Single replacements in a nanobody against a Jiangella protein

The target is the peptidoglycan binding-like domain-containing protein from Jiangella.

Target sequence, possibly one domain of the protein: MPEAVVVEVVPYPGPDVFGAGKVNDYVLLIGSALVLRGKKYRDLYKEGPSRSWSSTDQAAVKAFQEDQGWKGADADGIPGKQTWERLGLG

Starting nanobody, numbered sequentially along the chain: QVQLQESGGGLVQAGGSLRLSCTTSGFTSGLVIISWFRQAPGEEREFVGAILVLVGITDYADSVKGRFTISRDNAKNTFYLQMNSLKTEDTAVYYCARGPASAPVDEYDVWGQGTQVTVSS

Predicted complex (target, then binder):
Amino acid sequence: MPEAVVVEVVPYPGPDVFGAGKVNDYVLLIGSALVLRGKKYRDLYKEGPSRSWSSTDQAAVKAFQEDQGWKGADADGIPGKQTWERLGLG
Amino acid sequence: QVQLQESGGGLVQAGGSLRLSCTTSGFTSGLVIISWFRQAPGEEREFVGAILVLVGITDYADSVKGRFTISRDNAKNTFYLQMNSLKTEDTAVYYCARGPASAPVDEYDVWGQGTQVTVSS
């Protein structure tokens, strides 16, 4: 009987895995975490989160950053380490 | 093939507690979400809460937040819904469901058969 894959943390992978043209499991993971942060973010992902970064990911990350009280360059829709940790990933 | 089975339902007095279990008969790799829903007779199915299995992040409907907790037992492929401070309006059939993290909630691909929870005053 196989067991579920579970980890305590996923270390922040750095900014290079996010943004236009990026396709990877970190993009899917951050979108999945945002879906679980509440209806506001979940509703942005009408067809669910994806491994492919899109404007939906940037909008959802930006909304989360603004809800944390961040502005300007700190709420640019690209997840940094603090965003990652506030989402409960790292 | 993955199947889900809920258990632990029953009759409980208001203010009481009950723990439901959702046992999987299989395992799938990747990012998955396990969710709990409930449905009272004549009503639409209502989201209760969810857990992102990989990292254990949870979310809850406002109506149960602070009273219900989702957890897991990694060794047994079992997910729990701990229900505290139960109210008569929590009376419903409770279902667990599973979907890949990429799926919208209403497109979850595996559902249990449900377990009845009845909260008496």
């Amino acid at each position: 009987m196989p067991e579920a894959v579970v980890v305590e943390v996923v270390p922040y992978p750095g900014p290079d895995v996010f943004g236009a043209g990026k396709v990877n499991d970190y993009v899917l993971l951050i979108g999945s975490a945002l879906v679980l942060r509440g209806k506001k973010y979940r509703d942005l992902y009408k067809e669910g989160p994806s491994r492919s970064w899109s404007s939906t990911d940037q909008a959802a990350v930006k909304a989360f950053q603004e809800d944390q009280g961040w502005k300007g360059a700190d709420a640019d829709g690209i997840p940094g380490k603090q965003t990652w940790e506030r989402l409960g990933l790292g | 093939q993955v199947q889900l089975q809920e258990s632990g339902g029953g009759l409980v007095q208001a203010g009481g507690s009950l723990r439901l279990s959702c046992t999987t008969s299989g395992f799938t790799s990747g990012l998955v979400i396990i969710s709990w829903f409930r449905q009272a007779p004549g009503e639409e199915r209502e989201f209760v809460g969810a857990i992102l299995v990989l990292v254990g992040i949870t979310d809850y409907a406002d109506s149960v937040k602070g009273r219900f907790t989702i957890s897991r037992d990694n060794a047994k492929n079992t997910f729990y819904l701990q229900m505290n401070s139960l109210k008569t309006e929590d009376t419903a059939v409770y279902y667990c469901a599973r979907g890949p993290a990429s799926a919208p909630v209403d497109e979850y691909d595996v559902w249990g058969q449900g377990t009845q929870v009845t909260v008496s005053s």

All structures and binding changes described here are computational predictions, not measurements.

The first mutant carries D59->L in the binder's CDR2, where the aspartate lies against target L36 and forms a salt bridge with target R42. In the prediction it looks like a far worse binder than the parent sequence, meaning the best design so far, and is set aside. No reliable binding mode emerges, probably because leucine cannot pair with the arginine's positive charge.

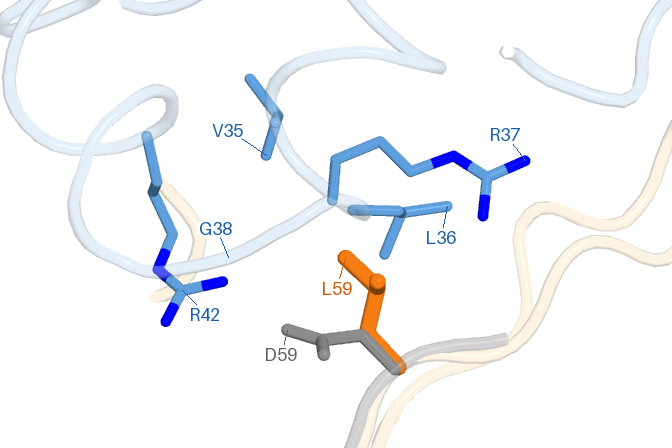
D59->L laid onto the parent's pose, with the old side chain in gray, the new one in orange and target residues, including L36 and R42, in blue. In every panel, a dashed line is a polar contact in that particular model; only those that persist from model to model count as bonds in the text.

V55->L lengthens a CDR2 valine that rests on target L89. The computed verdict is greatly reduced binding, and valine stays. The mutant cannot be placed on the target with confidence. Since both residues are hydrophobic, size or shape is the likelier cause.

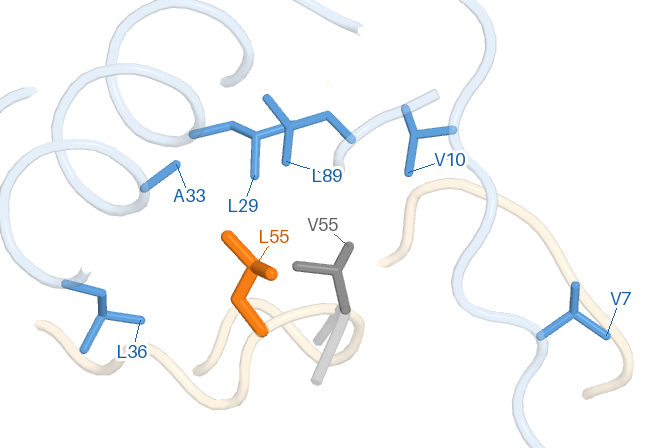
V55->L with target V7, V10, L29 and L89.

D106->T removes a charge from a CDR3 position that has no stable contact with the target. The predicted change in binding is an increase, and the replacement enters the parent sequence. Threonine makes no stable contact either, but binder L54 gains packing and a backbone hydrogen bond with target E8. Any effect therefore seems indirect.

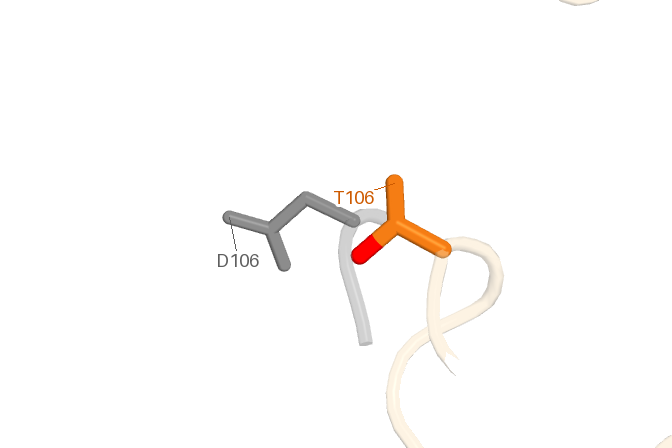
D106->T, with no target residue close enough to be drawn.

V55->M puts a long, flexible side chain in place of the valine beside target L89. For binding, it is predicted to be strongly detrimental, and it is dropped. Again no dependable complex emerges. Together with the leucine result, this suggests that the position suits a short, beta-branched residue better than a longer hydrophobic one.

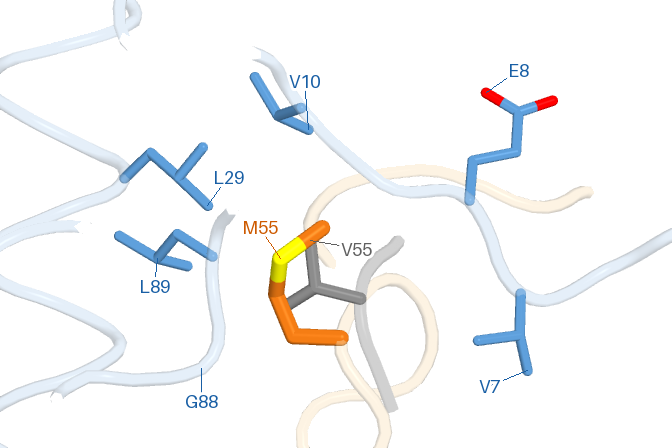
V55->M with target V7, V10, G88 and L89.

G99->R replaces a CDR3 glycine that makes no consistent contact with the target. Carrying it, the binder forms a modelled interaction stronger than that of the parent sequence, so R99 is kept. The arginine only grazes V35 and L36 on a target helix. Replacing glycine may restrict the loop's motion, but such light contacts do not explain the gain.

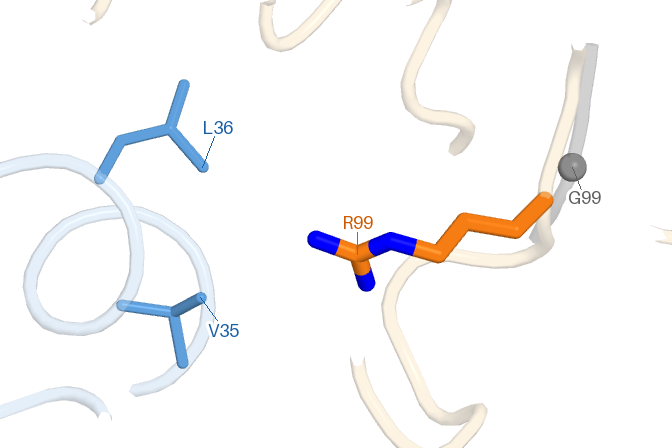
G99->R with target V35 and L36.

V32->T exchanges a methyl group for a hydroxyl at a CDR1 position without a lasting target contact. The result is a gain in predicted binding, and T32 is carried forward. The threonine does not engage the target itself. Elsewhere, binder L31 now meets target D25, and binder L54 reaches target V10 and recovers the backbone hydrogen bond to target V7 seen in the starting design, while binder V55 leaves target L89. The loops may be settling differently on the surface.

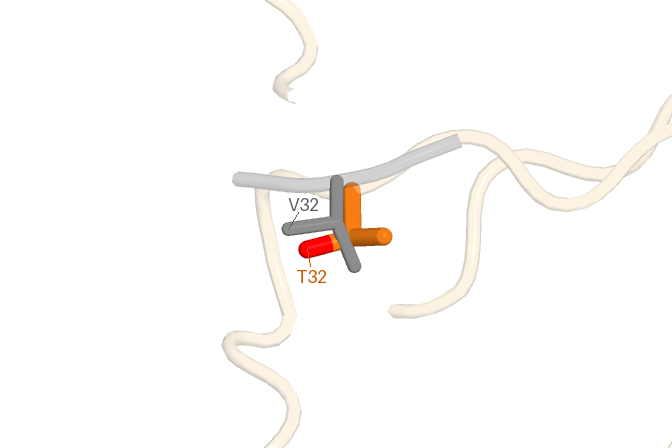
V32->T, with no target residue within drawing range.

D59->W places a large aromatic ring where the binder's aspartate meets target L36 and R42. This mutant looks like a much poorer binder in the model and is not kept. Its position on the target is uncertain. Extra hydrophobic surface apparently does not compensate for the missing salt bridge.

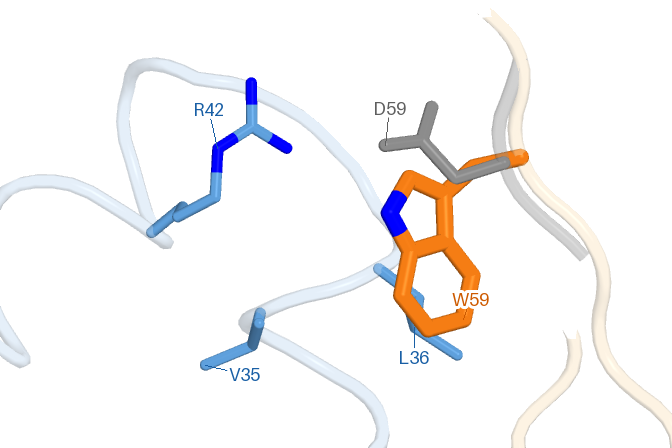
D59->W laid onto the parent's pose, with target V35, L36 and R42.

L52->V shortens a CDR2 leucine that sits against S32 in a target helix. The verdict is sharply reduced predicted binding, so leucine remains. No well-defined complex is obtained. Valine may be too short to reach the helix, or its branching near the backbone may disturb CDR2.

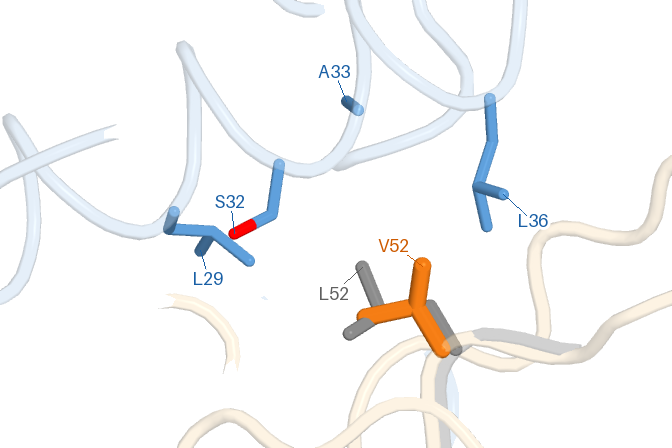
L52->V with target L29, S32, A33 and L36.

S102->T adds a methyl group to a CDR3 serine that touches target L28. The computed change in binding is a large decrease, and serine is retained. Threonine still touches L28, but binder L31 loses target D25 and binder L54 loses target V10. The added bulk plausibly shifts the binder enough to loosen the other two loops.

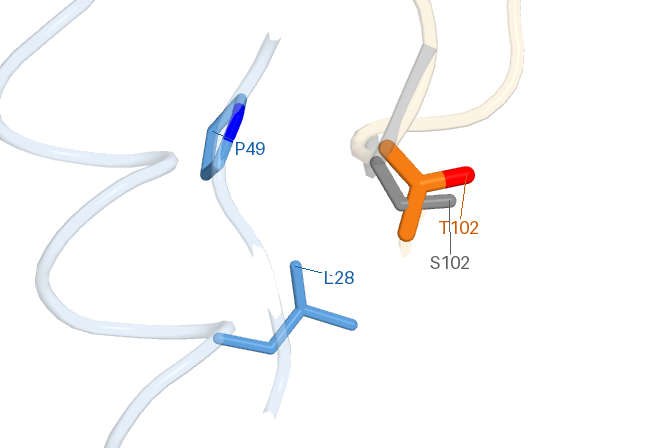
S102->T with target L28 and P49.

D59->F substitutes a phenyl ring for the carboxylate that lies by target L36 and pairs with target R42. As far as modelled binding goes, it is highly detrimental, and the parent sequence stands. As with leucine and tryptophan, there is no trustworthy placement, which points to the lost charge as the shared cause.

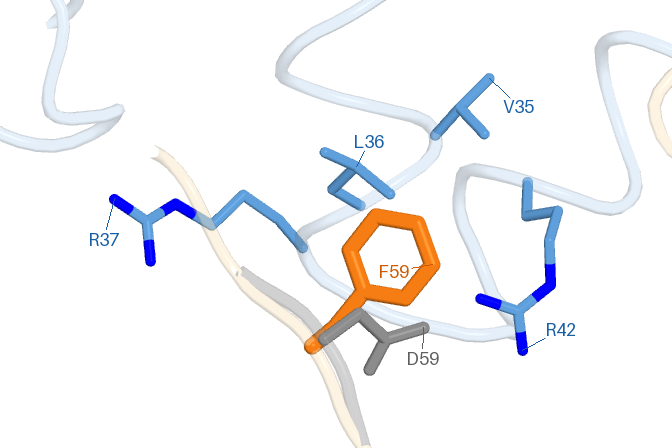
D59->F laid onto the parent's pose, with target V35, L36, R37 and R42.

L54->F enlarges a CDR2 leucine that nestles among target V5, V7, V10 and L29 and shares a backbone hydrogen bond with V7. With this replacement the interaction is expected to be far weaker than the parent's, and it is discarded. Phenylalanine only brushes target V7 and E8. Binder V55 regains target L89, but binder L31 and S102 lose target D25 and L28 respectively, and framework residue R72 loses its hydrogen bond to the target V7 backbone. The rigid ring seems not to fit the hollow that leucine fills.

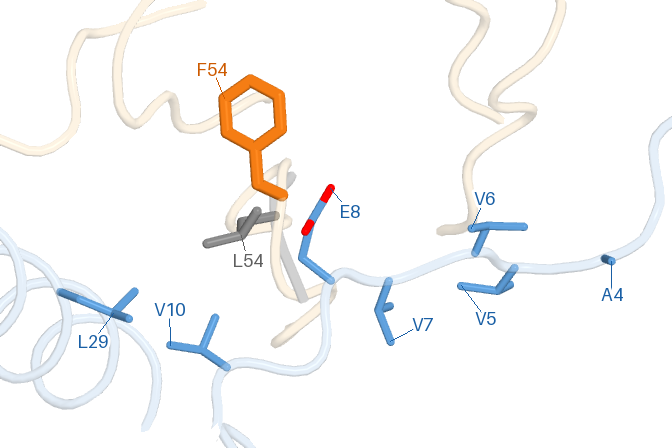
L54->F with target V5, V7, E8, V10 and L29.

A101->D introduces a charge at a CDR3 alanine in faint contact with target L28, S32 and P49. Predicted binding shows a loss relative to the parent sequence, which keeps alanine. The aspartate forms a salt bridge and a backbone hydrogen bond with target R51, and binder L52, V55 and R99 gain contacts with target A33, L89 and S32 respectively. However, binder R72, S102 and V105 lose theirs with target V7, L28 and V35. The new ion pair may draw the binder away from a better overall fit.

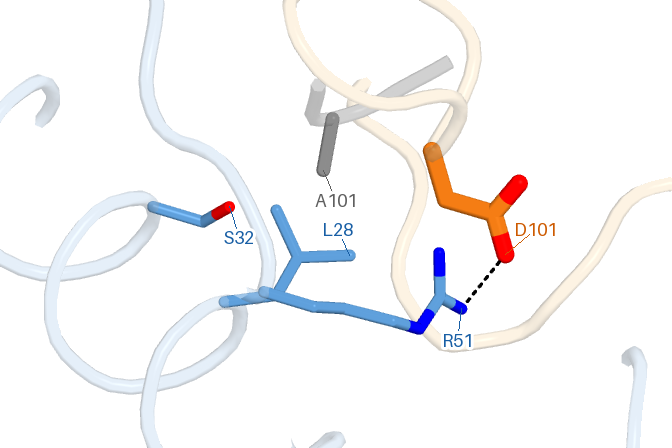
A101->D with target L28, S32 and R51.

T106->D restores the original CDR3 residue in place of a threonine that still has no stable target contact. The mutant is modelled as neither a better nor a worse binder, and T106 stays. Aspartate likewise finds no partner on the target. The earlier advantage of threonine may have depended on the background, which now includes R99 and T32.

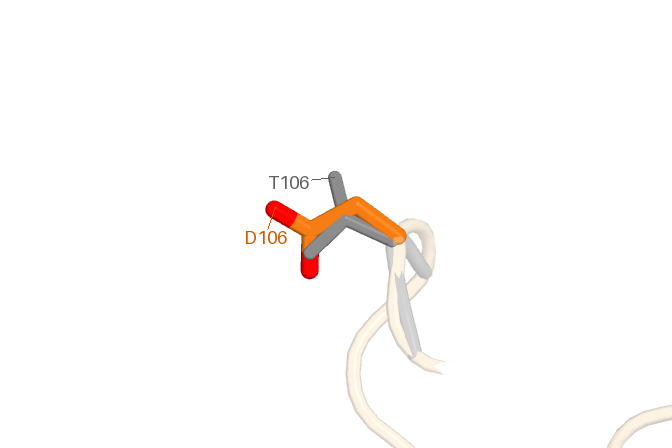
T106->D, with no target residue near enough to show.

D59->V puts a small hydrophobic residue at the binder position that contacts target L36 and R42. The predicted verdict is much reduced binding, and aspartate is retained. Once more the binding mode is unresolved. Small, medium and large nonpolar residues all fare alike here, so the salt bridge is a likelier explanation than size.

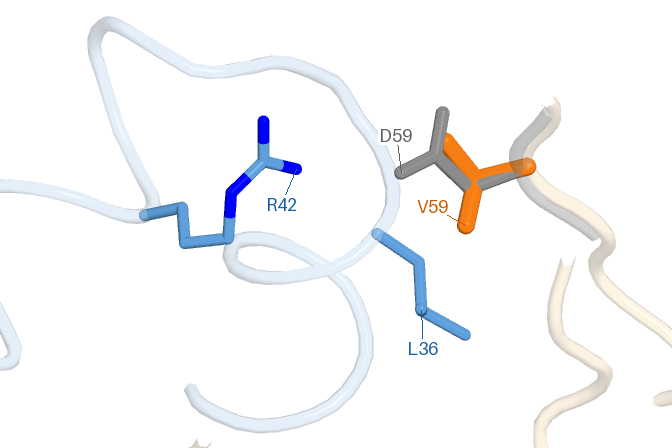
D59->V laid onto the parent's pose, with target L36 and R42.

L54->I moves the branch point of the binder side chain lodged among target V5, V7, V10 and L29. The expected change in binding is a decrease, so leucine stays. Isoleucine keeps the backbone hydrogen bond with V7 but packs against only target M1 and V10. Framework residue N74 loses target V6, while binder V55 regains target L89. The penalty is milder than with phenylalanine, yet it suggests that shape matters even at equal volume.

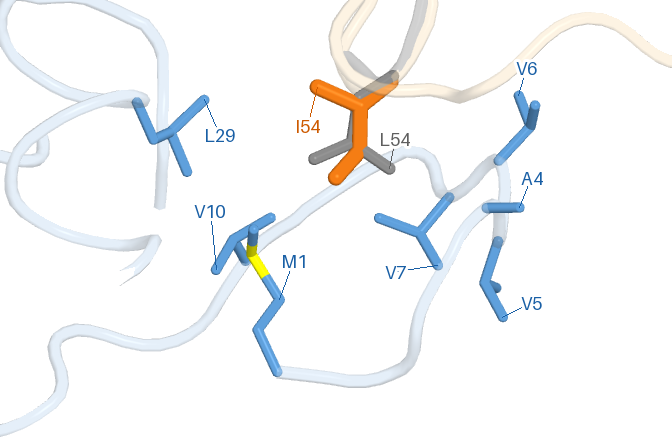
L54->I with target M1, V5, V7, V10 and L29.

A103->S adds a hydroxyl to a CDR3 alanine that skims the target loop at E47, G48 and P49. For predicted binding it is about neutral, and it is not adopted. Serine makes the same marginal contacts, consistent with a peripheral position that accepts either small residue.

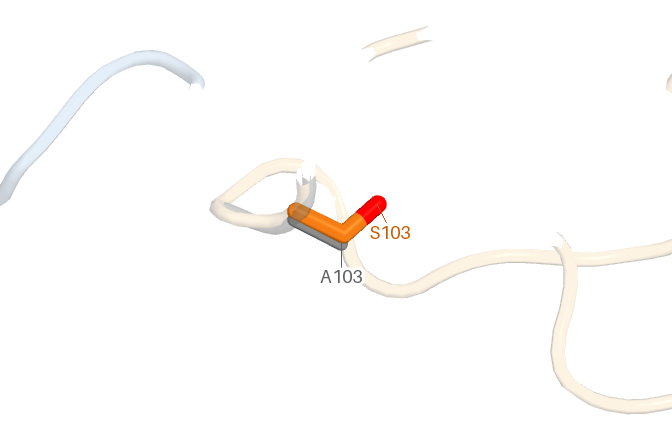
A103->S, with no target residue close enough to appear.

The best design overall is V32->T + G99->R + D106->T. It has a confidently modelled interface and is predicted to bind far better than the starting nanobody.

Final sequence: QVQLQESGGGLVQAGGSLRLSCTTSGFTSGLTIISWFRQAPGEEREFVGAILVLVGITDYADSVKGRFTISRDNAKNTFYLQMNSLKTEDTAVYYCARRPASAPVTEYDVWGQGTQVTVSS

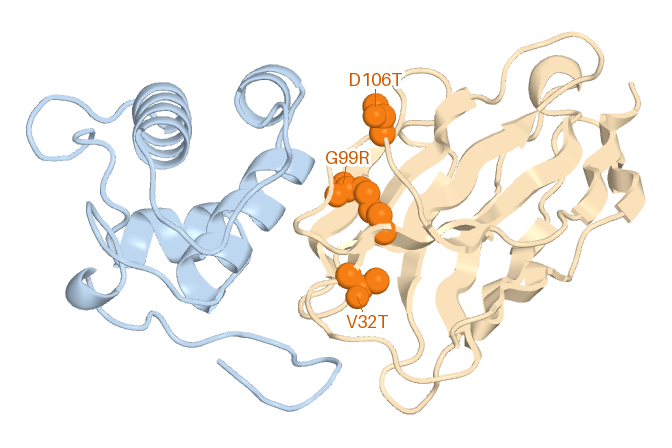
The whole final complex, with the target in pale blue, the binder in pale orange and the side chains that differ from the start as orange spheres.

The predictions favor a binder anchored through CDR2. Position 59 calls for aspartate facing target R42, and position 54 for leucine among target V5, V7, V10 and L29, with its backbone bonded to V7. Leucine is preferred at 52, against target S32, and compact valine at 55. Binder I57 covers target A33, L36, G88 and L89, with support from binder L31, R72, N74, P104 and V105, although none of these binder positions was varied. In CDR3, the model favors small residues: alanine at 101, serine at 102 and either at 103.

The changes to avoid, on these predictions, are nonpolar residues at binder position 59, longer side chains at 55, shortening at 52, reshaping at 54, extra bulk at 102 and aspartate at 101. The computed gains come instead from positions with little or no target contact, namely T32, R99 and, less certainly, T106, which probably help by positioning the loops that carry the interface.